Mutations in a minibinder against a palmitoyl-protein hydrolase

The target was a palmitoyl-protein hydrolase from Apocrita.

Target sequence: MLPSAINISFSNVVKPTDGLAGHTATLFLFHGSGGNGEDFKQWLDILNKQELSFRHIKIVYPTAPIQPYTPNGRMPSNVWFDRKAIAISVPECKHSIDIICNKASELIHREVARGIPMNRIVIGGFSMGGCLAMQLAYRFKRSLAGCVAMSSFLNDESNVYKSLKSDNPDDLPELLQFHGVSDNIVPLEWGKRTFRTLKDCGVKGTFVKLDATDHELVQCELNYFKDWLLKVLPENYTKPPDQSGFSLVKRL

Starting binder sequence: MKLKLNKKQKKELKKILKEDKEYRKSGDELAIFTSDDGVALVKLADKYIMIDPDGNAKILELEDD

All structures and binding effects described here were computed rather than measured.

1. The first design added L30Y and K43F to the starting binder. L30, in strand 1, shared a backbone hydrogen bond with target V249, while K43, in strand 2, had no lasting target contact. Predicted binding trailed far behind that of the start. No bound arrangement was modelled reliably, so the cause was unclear, and the start remained the best design so far.

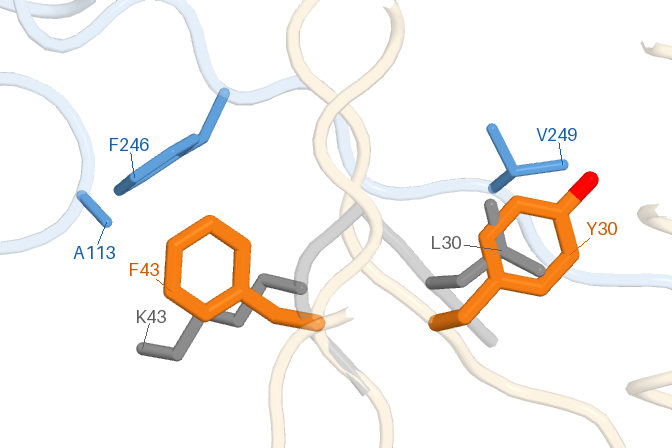
L30Y and K43F with target A113, F246 and V249, showing old side chains in gray, new ones in orange and target residues in blue. Only one of the repeated predictions is pictured each time, with dashes for its possible hydrogen bonds; the text follows the consensus of the predictions, so the two can differ.

2. D28G and M50L were made in the starting binder. Loop residue D28 grazed target K250, and M50, in strand 3, rested against target S105, E106 and H109. The complex was predicted to be much looser than with the start. Its geometry was uncertain, although glycine may have made the loop too flexible. Neither mutation was kept.

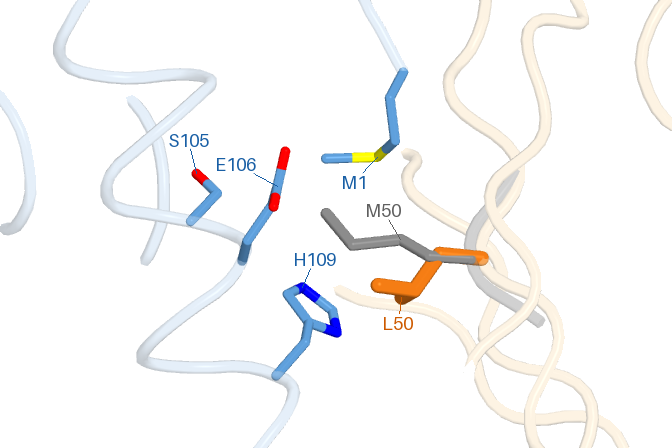
M50L, overlaid on the earlier design's pose, with target S105, E106 and H109.

3. This design paired E29S with D37T. Binder E29, in strand 1, touched target L248, while loop residue D37 lay against target F140 and formed a salt bridge with target K141. Computed affinity fell sharply, so the start was retained. The new contacts were unresolved, but neutral threonine cannot form a salt bridge, which may have contributed.

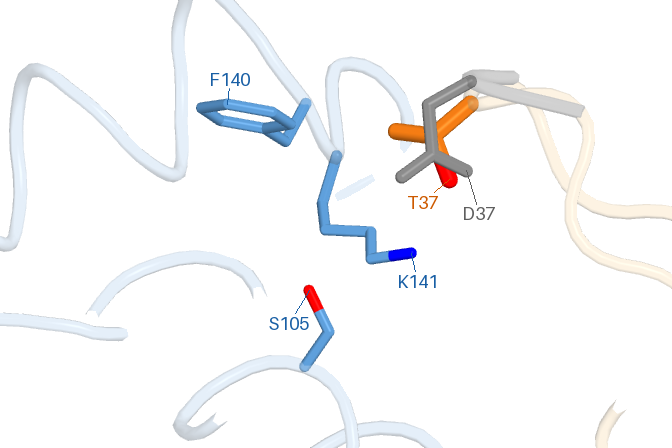
D37T, overlaid on the earlier design's pose, with target F140 and K141.

4. F33I was combined with K58M. Binder F33, in strand 1, nestled among target H109, V112, M118, G245 and F246. Binder K58, in strand 4, formed a salt bridge with target E106 near the like-charged target K103. Modelled binding trailed that of the start, and both mutations were dropped. The binder could not be placed with confidence, but losing either the broad ring or the charge pair could have mattered.

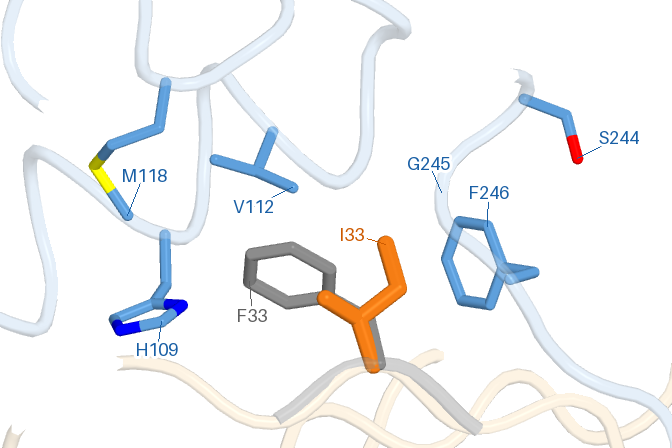
F33I with target H109, V112, M118 and F246.

5. L41F and Y48F altered binder strands 2 and 3. L41 touched target V112, A113 and F246, while Y48 touched the latter two and hydrogen-bonded to the A113 backbone. A far looser complex was predicted, leaving the start in place. No dependable structure emerged. Phenylalanine lacks the hydroxyl of tyrosine, and it may also have been too bulky at position 41.

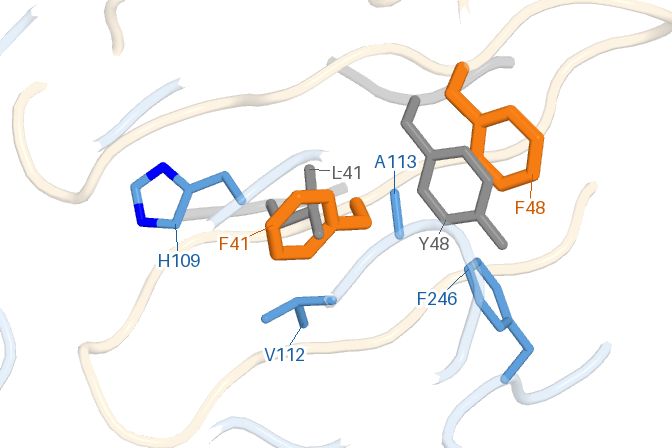
L41F and Y48F with target V112, A113 and F246.

6. This design carried D37W and L41W. In the binder's loop, D37 contacted target F140 and paired with K141, while L41 in strand 2 met target V112, A113 and F246. Expected affinity was greatly diminished versus the start, and neither change was kept. The binding mode was uncertain, though a lost salt bridge and crowding by the large indole rings were plausible causes.

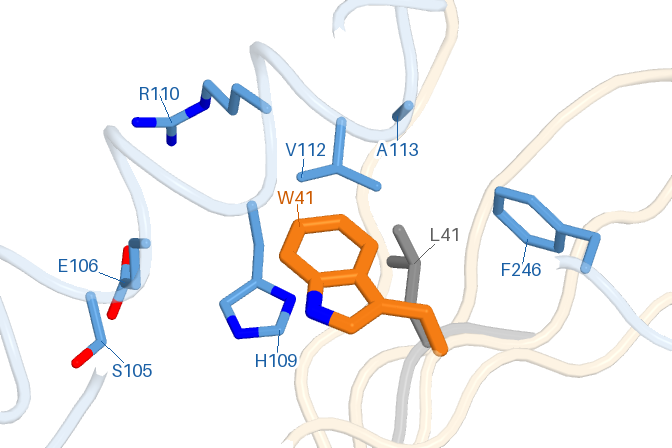
L41W, overlaid on the earlier design's pose, with target V112, A113 and F246.

7. I32M and F33R changed neighbors in binder strand 1. I32 shared a backbone hydrogen bond with target S247 and touched V249, while F33 covered the patch around target V112, M118 and F246. Predicted binding fell short of that of the start, which stayed the best design so far. The contacts could not be trusted, but placing charged arginine against a nonpolar patch was probably costly.

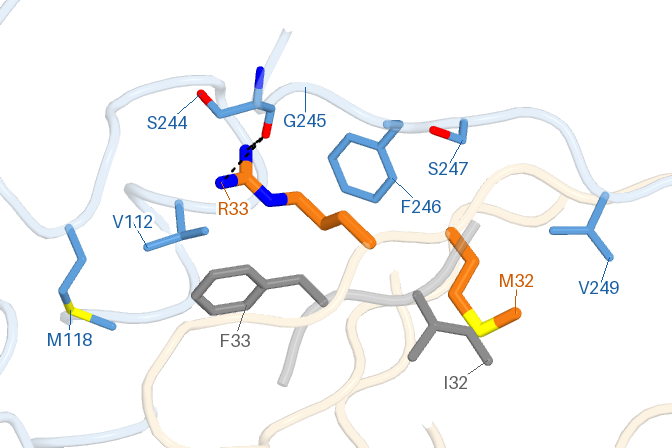
I32M and F33R with target V112, M118, F246, S247 and V249.

8. F33L was paired with K43W. Binder F33 reached from strand 1 to the same patch, whereas K43 in strand 2 had no regular partner on the target. The complex was computed to be much looser than with the start, and both changes were discarded. Its arrangement remained unsettled. Isoleucine, arginine and leucine had all appeared at position 33 in weaker-ranked designs, suggesting a preference for the ring, although none was tested alone.

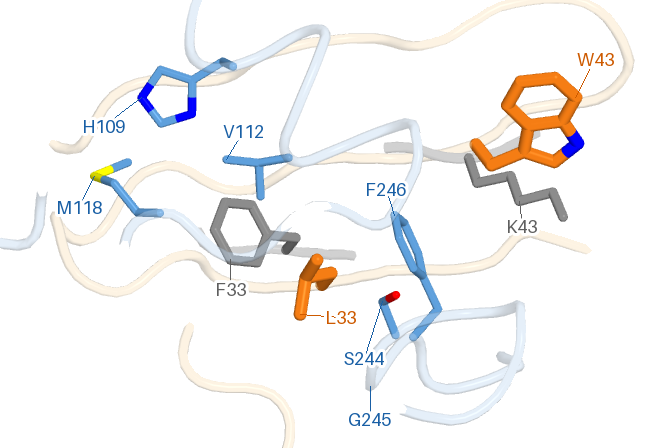
F33L and K43W with target H109, V112, M118 and F246.

9. This design combined K14Y and D36L. Binder K14, in helix 1, leaned on target L252, and loop residue D36 hydrogen-bonded to target S143 and to the backbone of R142 and S143. Modelled affinity dropped far below that of the start, which was retained. No reliable interface was obtained, but leucine's side chain cannot make hydrogen bonds, which offered a possible explanation.

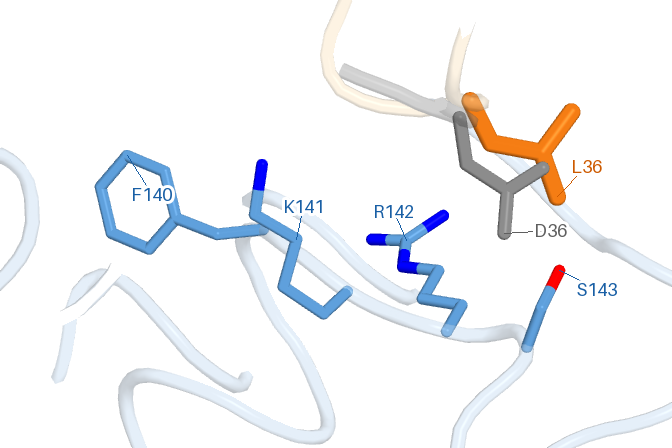
D36L, overlaid on the earlier design's pose, with target K141, R142 and S143.

10. D28G was tried with I32P. Binder loop residue D28 brushed target K250, while I32 in strand 1 bonded to the backbone of target S247 and touched V249. Predicted binding lagged far behind that of the start, so neither was kept. The bound structure was uncertain. Proline lacks a backbone amide hydrogen and may have disrupted strand pairing, though D28G could also have contributed.

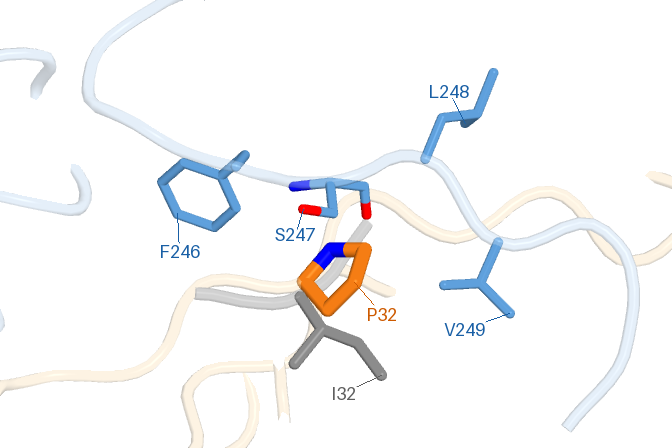
I32P, overlaid on the earlier design's pose, with target S247, L248 and V249.

11. S35A and D37G changed binder strand 1 and the following loop. S35 hydrogen-bonded to target K141, while D37 formed a salt bridge with that lysine and touched target F140. The complex was expected to be far looser, and the start again stood. The model gave no firm placement, but removing both polar partners of target K141 was a plausible cause.

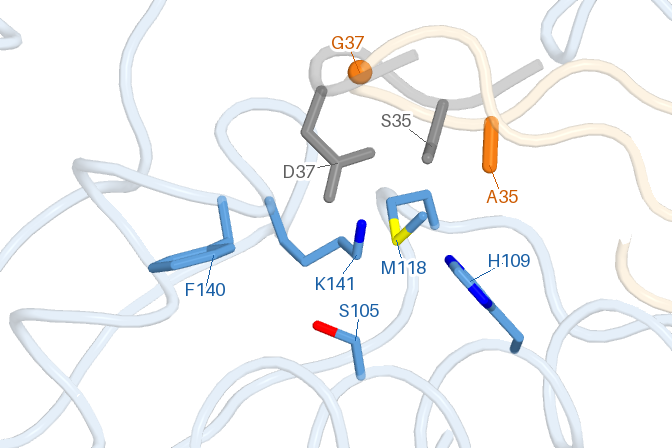
S35A and D37G with target H109, M118, F140 and K141.

12. This design joined S35F with M50L. Binder S35, in strand 1, touched and hydrogen-bonded to target K141, while M50, in strand 3, lay against target S105, E106 and H109. Predicted affinity improved over the start, and both mutations were carried forward. F35 contacted target H109, V112, M118 and K141, whereas L50 kept only H109. Binder F33 lost its contact with target H109, and binder K58 its close packing with target E106. Added nonpolar burial by F35 probably outweighed these losses and the missing hydrogen bond, although neither mutation was isolated.

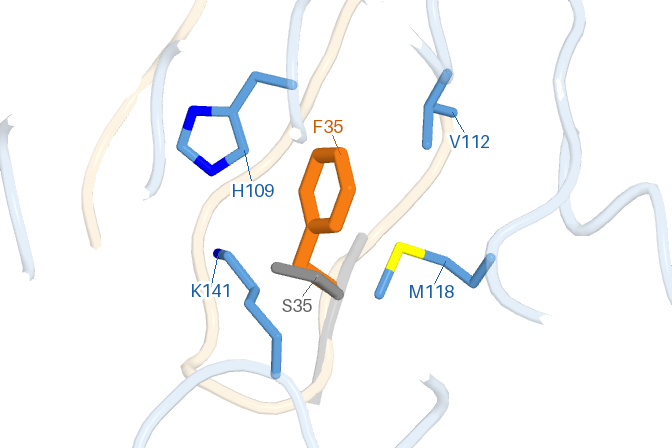
S35F with target H109, V112, M118 and K141.

13. V39I and E63P were added to design 12. There, binder V39 in strand 2 touched target H109, and loop residue E63 had no persistent contact. Computed binding surpassed that of the best design so far, and both were kept. I39 still met target H109, while P63 rested on target R110 and hydrogen-bonded through its backbone to target R114. Proline may have steadied the tail, and isoleucine may have fitted more snugly.

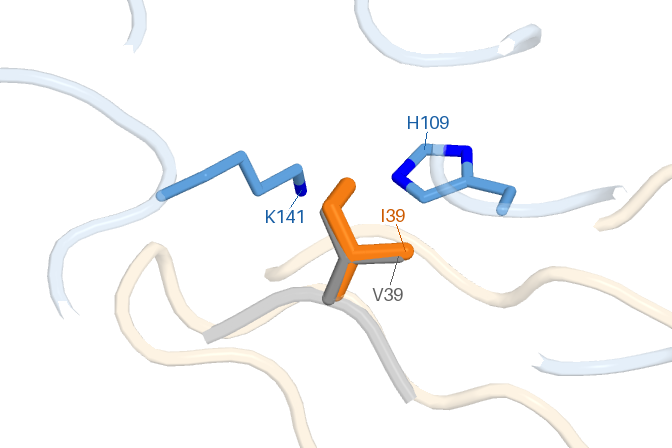
V39I with target H109 and K141.

14. L17A and L50V were made in design 13. Binder L17, in helix 1, lay against target L252, and L50, in strand 3, against target H109. The complex was predicted to be tighter than with the best design so far, and both were adopted. The smaller side chains only grazed those partners, while binder D28 gained a backbone hydrogen bond with target R251. Less bulk may have let the strand pairing extend, but the contacts at the mutated positions did not explain the gain.

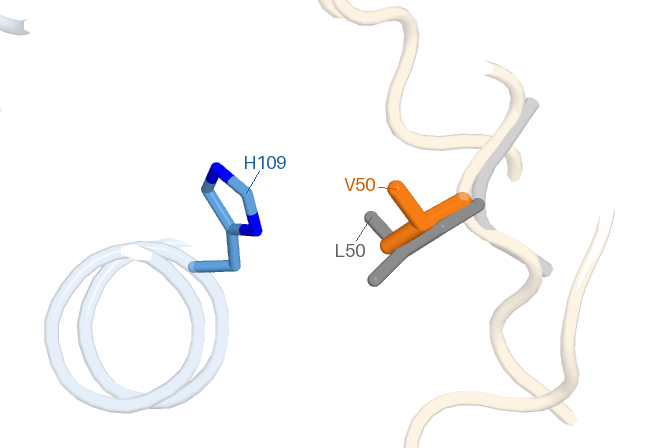
L50V with target H109.

15. D37W and L60W changed two loop residues of design 14. Binder D37 touched target F140 and formed a salt bridge with K141, while L60 sat against target H109 and R110. Expected affinity was greatly diminished versus the best design so far, and neither was kept. The new contacts were uncertain. As in design 6, losing the salt bridge may have mattered, and W60 may have crowded the target helix.

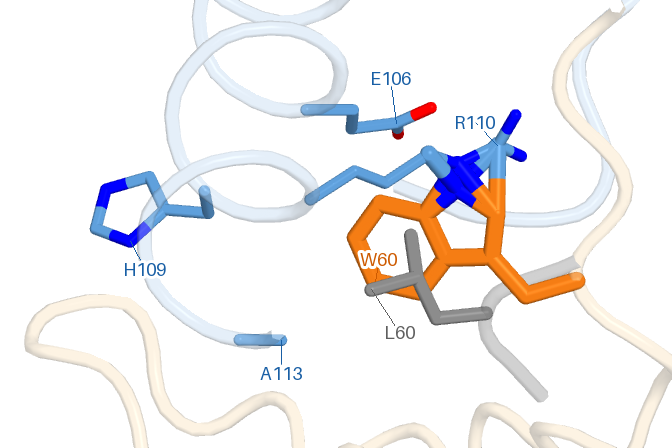
L60W with target E106, H109, R110 and A113.

Design 14 was the best overall, with predicted binding far stronger than that of the start. It differed from the start by L17A, S35F, V39I, M50V and E63P, and its interface was modelled with confidence.

Final binder sequence: MKLKLNKKQKKELKKIAKEDKEYRKSGDELAIFTFDDGIALVKLADKYIVIDPDGNAKILELPDD

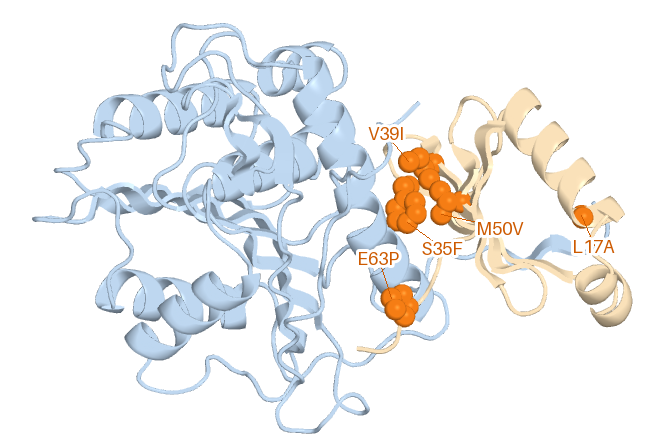
The whole final complex, with the target in pale blue, the binder in pale orange and side chains that differ from the start as orange spheres.

Because mutations came in pairs, preferences at single positions remained inferences. The predictions favored a binder whose backbone at positions 28, 30 and 32 paired with target R251, V249 and S247. Beside this pairing, they favored nonpolar cover for target H109, V112, A113, M118 and F246. The binder supplied it with phenylalanines at 33 and 35, medium aliphatic side chains at 39 and 41, and a tyrosine at 48 that also hydrogen-bonded to the target backbone.

Around that core, the predictions favored binder aspartates at 36 and 37, facing target S143 and K141, and a binder lysine at 58, facing target E106. Small side chains at binder positions 17 and 50 and proline at 63 also suited the modelled interface. The predictions argued against glycine or proline in the pairing segment, smaller or charged replacements for F33, bulky rings at 30, 41, 43 or 60, and removal of either aspartate at 36 and 37.